Mutating a nanobody against a catfish CARD domain-containing protein

The surface this nanobody covered was largely polar: a helix bearing glutamine, histidine and asparagine side chains, the loop after it, an arginine just beyond, and a separate patch of glutamates. It belonged to a CARD domain-containing protein from Siluroidei, the catfishes. Every structure and binding outcome described here was computed, not measured.

Target sequence: METVRKNKVFLIDTLSADASIVLQHVQNDNIITRRDYNNLNQPNHTHEQIIIKLLDNVTNKGNDACHKFLQMLEKEELQEIFPQLKELFTPDHTSAERESRPAMAQATNQGKGD

Starting nanobody sequence: QVQLVESGGGLVQAGGSLRLSCGASGTTSVLDIMGWYRQASGKQRELVASIDIDGSTYYADSVKGRFTISRDNAKNTVYLQMNSLKPEDTAVYYCKASEEKEDDVDEYWGQGTQVTVSS

Predicted structure:
């Protein structure tokens, strides 16, 4: 799914706050199998590493899995746990609004120190 | 083919208790994950609790400490003990089960049972 790929950095940053609860929801919503859950939920991995591997797993499963994953993240239940997800799913924070703001296209003014 | 039948819902006053049961029929396999979702009027369905084949449990924060999930693998039955019920627990409670196949997961849902908690 293009949306998961476009927002990969944002999703990693946001969901790494609690990878364990993300894994519980993706398993219970049948986005991943229990075998996938066990492979991802390794005690020697950081939450960030777990989320990276999860996003790769979901993307490799194809568009249907990515759609289910985004539907899961859109639920109010998930947005309560990860408030930053509201930026992804609210109309005033859509990719279209962000694309109409050329602020990221300006020449960087590093060192101006405003 | 797999059929889930819930029971135990009803009307209860705040602070009271209910015990939900959900039996699975139409399969000889032990189901990989069984659990409960709920949907309040005008709200999205939310995960309440789940238990896997090995007995590992998950609880939503809103019910942790008040609800207890358990299962009987021999009967393919899952139970939800709901204590210290609050009006915000009012919802239709759906039993869900997952059966894993090679690279896929089949999911099954019950018809739901109403839980109403009066103040």
């Amino acid at each position: 799914m293009e949306t998961v790929r476009k927002n990969k950095v944002f999703l990693i940053d946001t969901l790494s706050a609690d990878a364990s609860i993300v894994l519980q929801h993706v398993q219970n919503d049948n986005i991943i199998t229990r075998r996938d859950y066990n492979n991802l939920n390794q005690p020697n991995h950081t939450h960030e590493q777990i989320i990276i591997k999860l996003l790769d797993n979901v993307t490799n499963k194809g568009n249907d899995a990515c759609h289910k994953f985004l539907q899961m993240l859109e639920k109010e239940e998930l947005q309560e746990i990860f408030p930053q997800l509201k930026e992804l799913f609210t109309p005033d924070h859509t990719s279209a609004e962000r694309e109409s703001r050329p602020a990221m296209a300006q020449a960087t003014n590093q060192g101006k120190g405003d | 083919q797999v059929q889930l039948v819930e029971s135990g819902g009803g009307l209860v006053q705040a602070g009271g208790s209910l015990r939900l049961s959900c039996g699975a029929s139409g399969t000889t396999s032990v189901l990989d994950i069984m659990g409960w979702y709920r949907q309040a009027s005008g709200k999205q369905r939310e995960l309440v609790a789940s238990i896997d084949i090995d007995g590992s449990t998950y609880y939503a924060d809103s019910v942790k400490g008040r609800f207890t999930i358990s299962r009987d693998n021999a009967k393919n039955t899952v139970y939800l003990q709901m204590n210290s019920l609050k009006p915000e627990d009012t919802a239709v409670y759906y039993c869900k089960a997952s059966e894993e196949k090679e690279d896929d997961v089949d999911e099954y849902w019950g018809q739901g049972t109403q839980v109403t908690v009066s103040s």

Residues are numbered sequentially along each chain, not by an antibody scheme. At the start, the nanobody's CDR1 loop touched target Gln27, CDR2 spanned from Ile21 to Arg34, and CDR3 lay along Asn28, Asn30, Thr33 and Arg34. Framework residues met target His25, Asn28, Asp29, Glu76 and Glu77. Each step mutated the reference, meaning the best design up to that point, and was compared with it. Mutations always refer to the nanobody.

Step 1. Y58W/V105T was predicted to weaken binding greatly. Tyr58 in CDR2 had packed against target Ile21 and Gln24 and hydrogen-bonded to His25, while Val105 in CDR3 had rested on target Asn30 and Thr33. The variant could not be placed reliably, so its contacts were unknown. A bulkier ring or a more polar residue at 105 could each have disturbed the fit.

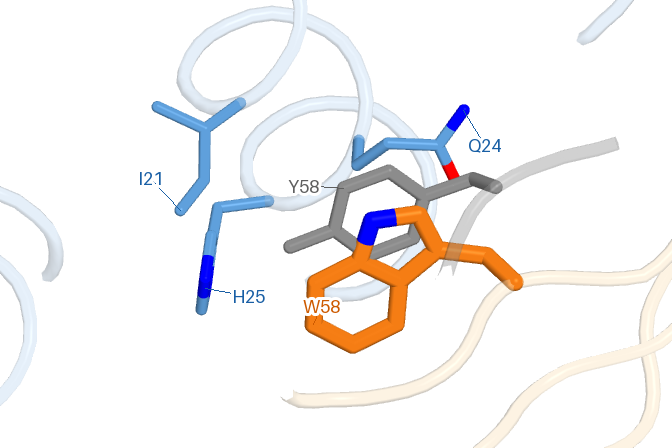
Y58W beside target Ile21, Gln24 and His25, with the old side chain gray, the new one orange and target residues blue. Each close-up shows one of several predicted models, with close polar atoms joined by dashes; the text goes by what most predictions agree on, which may be fewer bonds.

Step 2. With K96I in CDR3, predicted binding weakened sharply, and no dependable pose emerged. Lys96 had hydrogen-bonded to target Asn30 and to the backbone of Asn28. Isoleucine is shorter and has no side-chain donor, so this single mutation suggested that the lysine's reach and amino group anchored the interface.

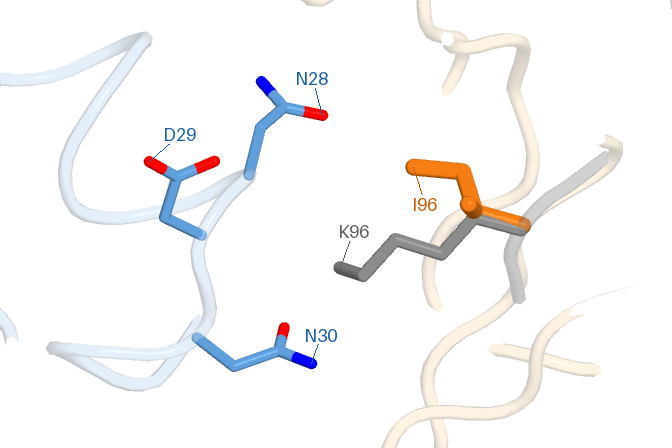
K96I laid onto the earlier pose, near target Asn28, Asp29 and Asn30.

Step 3. Y58H/S98K also weakened predicted binding by a wide margin. The model was too uncertain to show what replaced Tyr58's contacts or the hydrogen bond from Ser98, in CDR3, to target Asn30. Histidine offers less hydrophobic surface than tyrosine, and lysine needs far more room than serine, but their effects could not be separated.

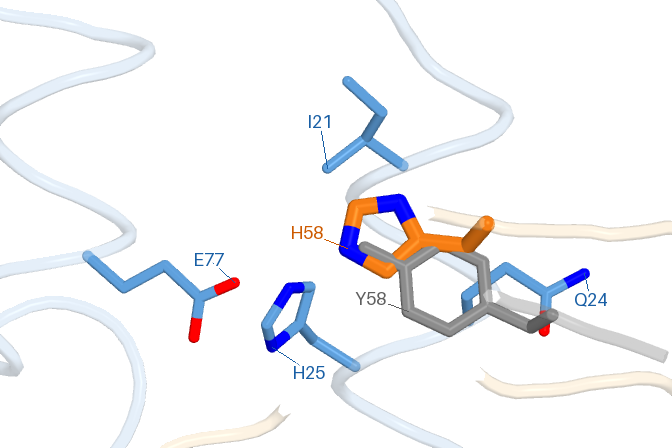
Y58H with target Ile21, Gln24, His25 and Glu77.

Step 4. The pair I33L/Y58F was predicted to strengthen binding and became the reference. In CDR1, Leu33 kept the isoleucine's contact with target Gln27 and also reached Asn28. Phe58 still packed against target Ile21 and Gln24, though it lacked the hydroxyl that had bonded to His25. That bond was evidently dispensable here, although neither mutation could be credited alone.

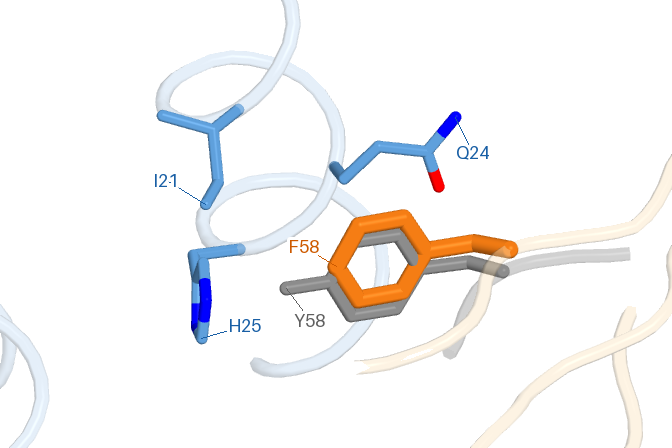
Y58F with target Ile21, Gln24 and His25.

Step 5. E107S in CDR3 strengthened predicted binding and was carried forward. Glu107 had hydrogen-bonded to target Asn30, whereas serine only grazed it. The lost contact did not explain the gain. One possibility was that holding a charged carboxylate at the interface had cost more than its bond returned.

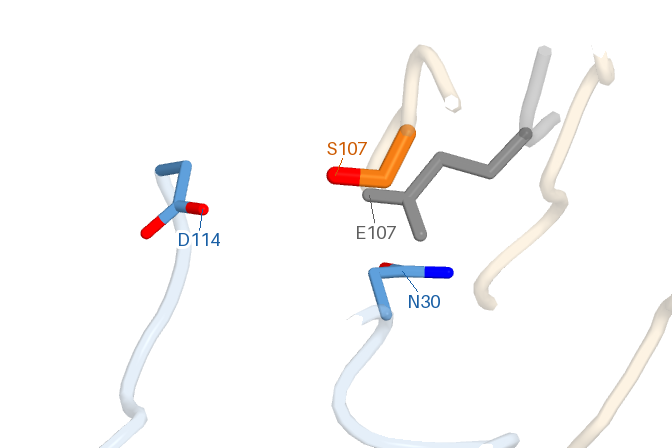
E107S with target Asn30 and Asp114.

Step 6. For L33M/S98H, the prediction was weaker binding. Met33 touched target Gln27 but lost Asn28. His98 gave up the serine's bond to target Asn30, instead packing on Asn28 and bonding to its backbone. Nanobody Asp52 also gained a salt bridge to target Arg34, but these new contacts apparently did not make up for what either mutation had disturbed.

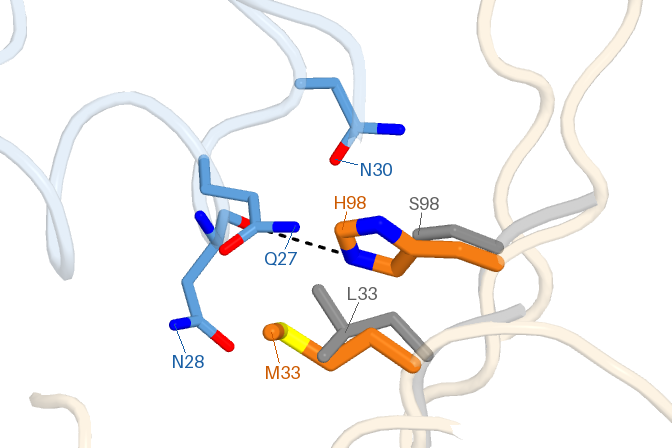
S98H and L33M with target Gln27, Asn28 and Asn30.

Step 7. On its own, S98A was predicted to weaken binding. Without the hydroxyl, residue 98 hardly reached target Asn30, and nanobody Lys96 lost its bond to Asn30 as well. Ser98 therefore seemed to support a small hydrogen-bond network, which may also have mattered in the lysine and histidine variants.

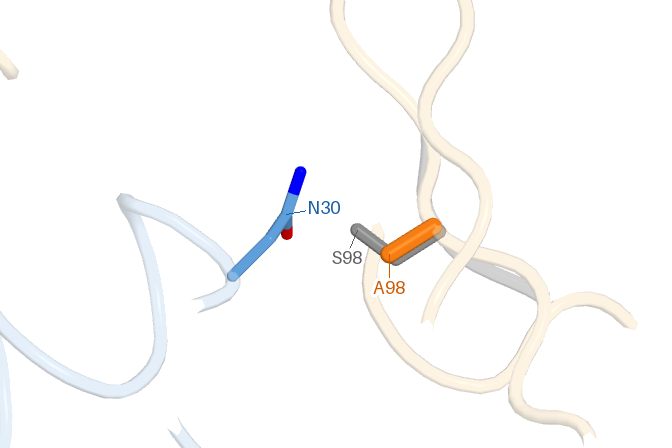
S98A beside target Asn30.

Step 8. D106S left predicted binding about the same, and the reference stood. Neither side chain at this CDR3 position made lasting contact with the target, consistent with its charge mattering little.

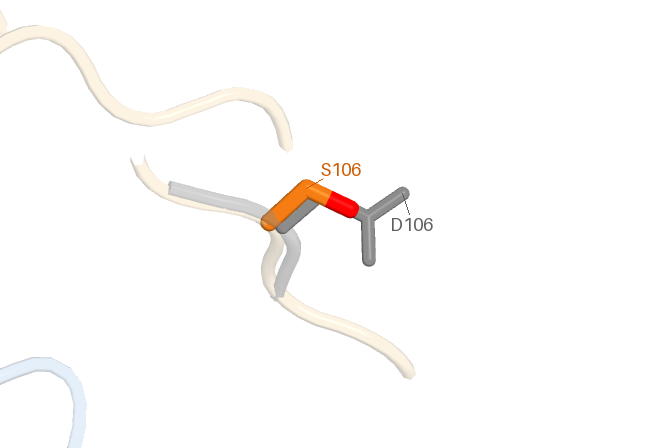
D106S, with no target residue close enough to draw.

Step 9. After D54S in CDR2, predicted binding was essentially unchanged, and the mutation was not kept. Asp54 had formed a salt bridge with target Arg34, which serine only brushed. Nearby nanobody Asp52 switched from packing against the arginine to pairing with its charge, probably compensating for the loss.

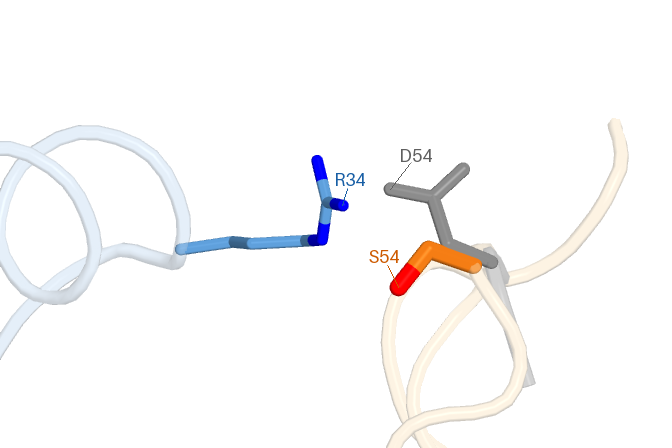
D54S beside target Arg34.

Step 10. E99Y/S107E was predicted to weaken binding. Residue 99 in CDR3 made no stable target contact as glutamate or tyrosine. Glu107 restored its bond to target Asn30, and nanobody Tyr37 regained one to Asp29, but nanobody Gln44 and Asp52 stopped packing on target Glu76 and Arg34, respectively. The result agreed with step 5, though Tyr99 may have contributed.

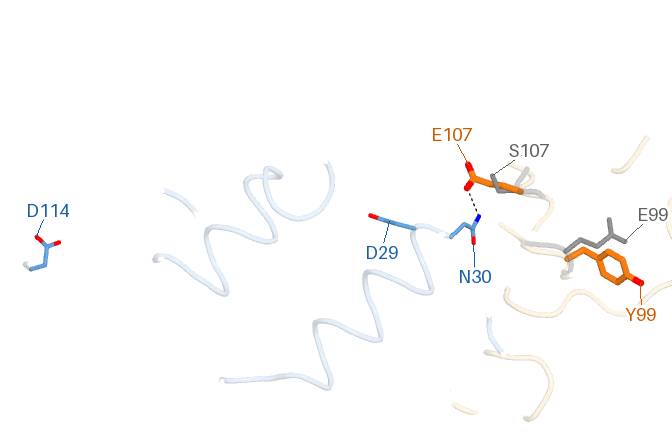
S107E and E99Y with target Asp29, Asn30 and Asp114.

Step 11. With V30I/V105I, binding was predicted to strengthen, and both mutations entered the reference. Nanobody residue 30 in CDR1 had no persistent target contact before or after. Ile105 covered target Asn30 and Thr33 as valine had. Its extra carbon may have filled that space better, but an indirect effect of Ile30 could not be excluded.

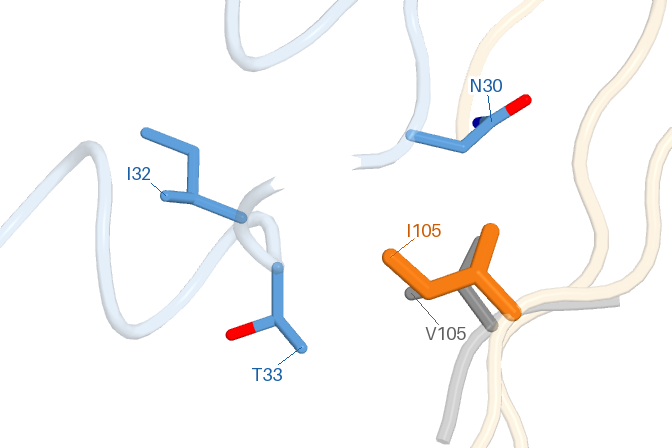
V105I with target Asn30, Ile32 and Thr33.

Step 12. D54K/F58L brought a large predicted weakening of binding. Lys54 replaced the salt bridge to target Arg34 with a positive charge close to another. Leu58 kept target Gln24 but lost Ile21, and nanobody Leu47 no longer packed on target His25. Since serine had been tolerated at 54, repulsion, loss of the ring at 58, or both seemed likelier causes than the missing salt bridge.

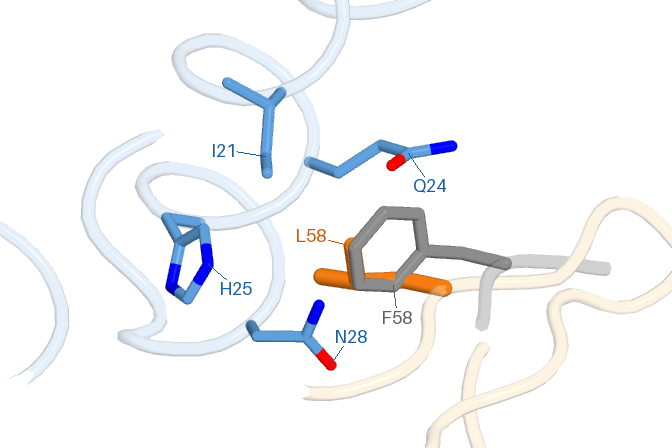
F58L with target Ile21, Gln24, His25 and Asn28.

Step 13. Predicted binding weakened with L33I/I53F. Back as isoleucine, residue 33 touched target Gln27 but not Asn28. Phe53 in CDR2 packed on target Arg34 as Ile53 had, yet nanobody Asp52 lost its packing and Asp54 its salt bridge there. The larger ring may have disturbed the arginine's surroundings, though the reversion at 33 could also have been responsible.

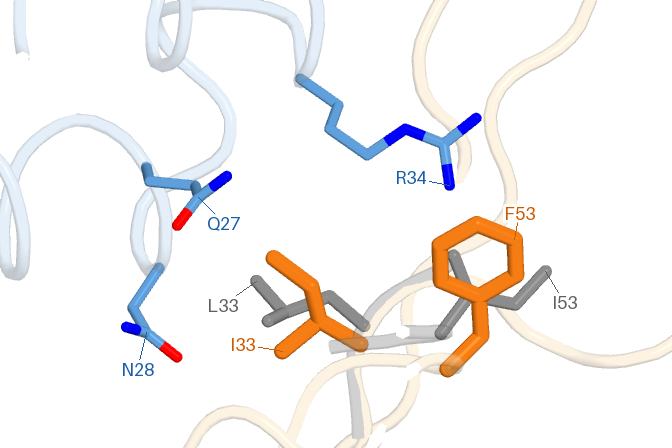
L33I and I53F with target Gln27, Asn28 and Arg34.

Step 14. I105F made no clear difference to predicted binding, so isoleucine stayed. The ring added target Ile31 and Ile32 to the existing contacts with Asn30 and Thr33, while nanobody Asp52 and Glu100 stopped packing on target Arg34. The gain in one place may have been offset in the other.

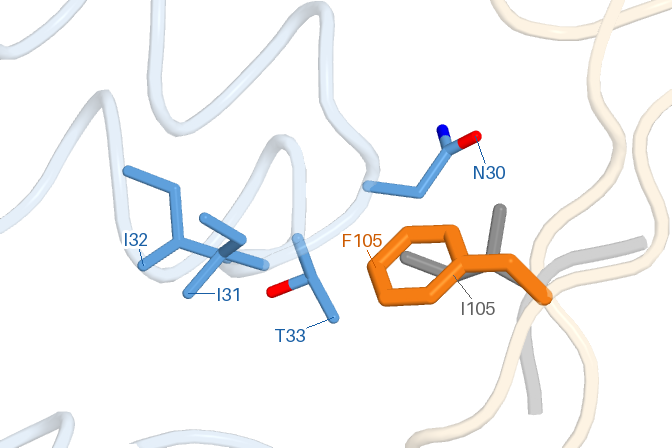
I105F with target Asn30, Ile31, Ile32 and Thr33, the old binder laid onto the new pose.

Step 15. S107N was predicted to weaken binding. Like serine, asparagine made only glancing contact with target Asn30, so the contacts offered no explanation. Because asparagine is neutral, charge alone could not account for the preferences at 107.

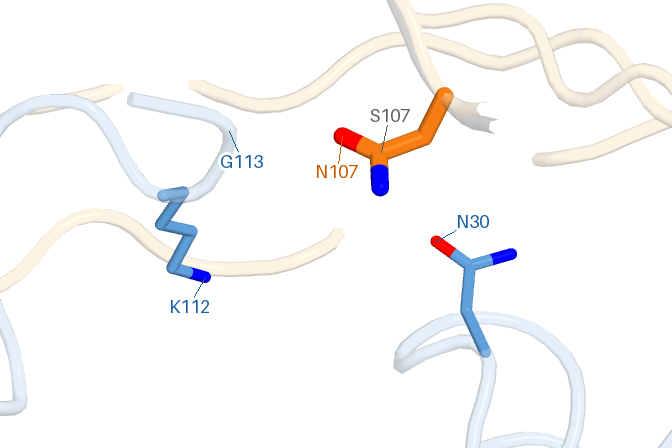
S107N with target Asn30, Lys112 and Gly113, the old binder laid onto the new pose.

Step 16. With S107H, predicted binding held roughly level, and serine was retained. Histidine both packed against target Asn30 and hydrogen-bonded to it, where serine had scarcely touched. A larger residue could thus fit here, but bonding to Asn30 from this position again brought no net gain.

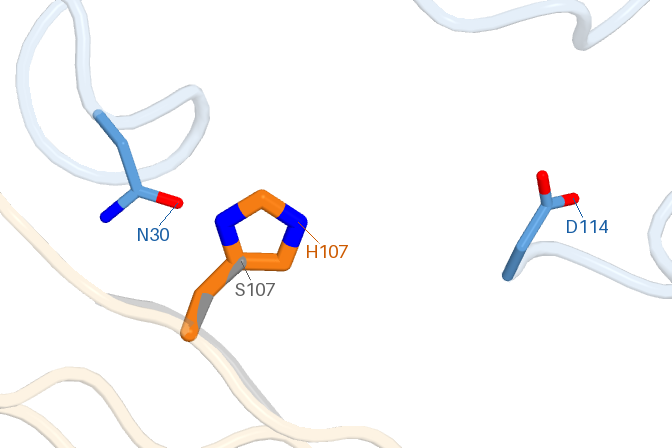
S107H with target Asn30 and Asp114, the old binder laid onto the new pose.

Step 17. S50A in CDR2 weakened predicted binding. Ser50 had hydrogen-bonded to target Asn28, which alanine only skimmed. The nanobody shifted on the target, and its Asp52 lost packing against target Arg34, suggesting that this one hydroxyl helped set the pose.

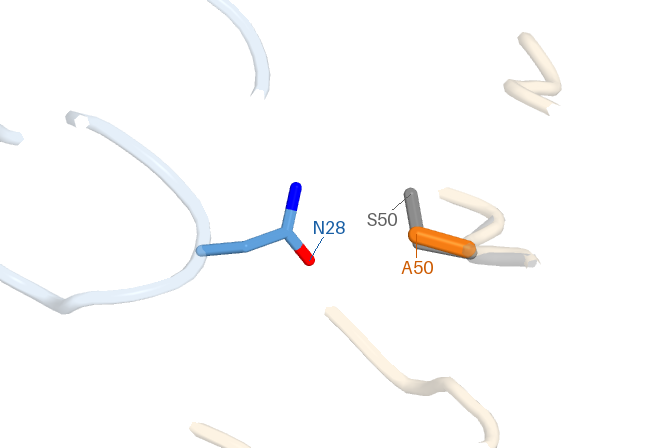
S50A beside target Asn28, the old binder laid onto the new pose.

Step 18. K101R in CDR3 left predicted binding much as it was and was not adopted. The swap preserved the positive charge, and neither residue engaged the target consistently.

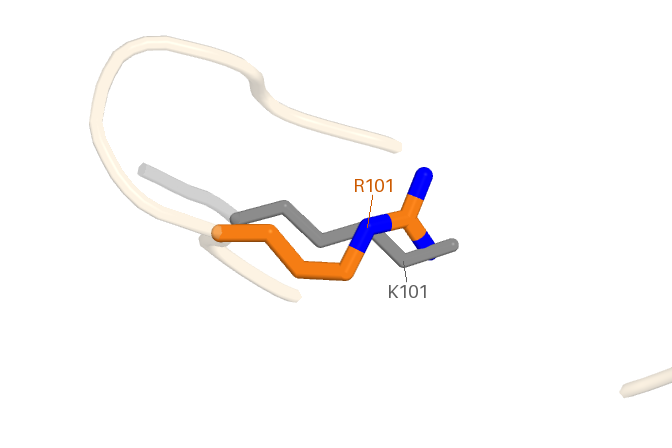
K101R, with no target residue near enough to draw.

The best design was the reference from step 11, carrying V30I/I33L/Y58F/V105I/E107S. It was predicted to bind far more strongly than the starting nanobody, and its interface was modelled with confidence.

Final nanobody sequence: QVQLVESGGGLVQAGGSLRLSCGASGTTSILDLMGWYRQASGKQRELVASIDIDGSTFYADSVKGRFTISRDNAKNTVYLQMNSLKPEDTAVYYCKASEEKEDDIDSYWGQGTQVTVSS

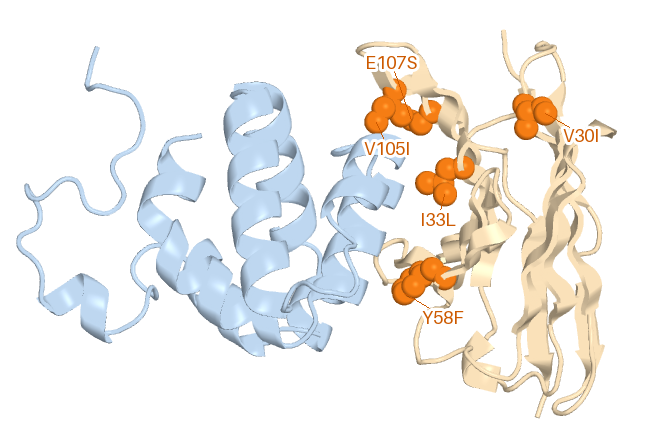
The final complex, with the target pale blue, the nanobody pale orange and side chains that differ from the start as orange spheres.

The predictions favored, above all, polar partners for target Asn28 and Asn30. Nanobody Lys96, Ser50 and Ser98 supplied them, and replacing any one with a nonpolar residue weakened predicted binding. Around them, the favored design had Leu33 on target Gln27 and Asn28, Phe58 on Ile21 and Gln24, and Ile105 on Asn30 and Thr33. Those three came from paired mutations, so their individual value was less certain, and phenylalanine did about as well at 105. Framework Tyr37, Gln44, Glu46 and Leu47, with Glu100 in CDR3, also made contacts but were never varied.

Near target Arg34, the predictions were consistent with a need for an acidic partner, at nanobody position 54 or 52, and argued for caution with lysine at 54 or a bulky ring at 53. They favored serine or histidine over glutamate or asparagine at 107, and the conservative K101R and charge-removing D106S mattered little. Tryptophan, histidine and leucine at 58 appeared only in pairs predicted to bind far more weakly. What the predictions most clearly warned against was giving up the hydrogen bonds from positions 50, 96 and 98, while extra contacts elsewhere were no guarantee of improvement.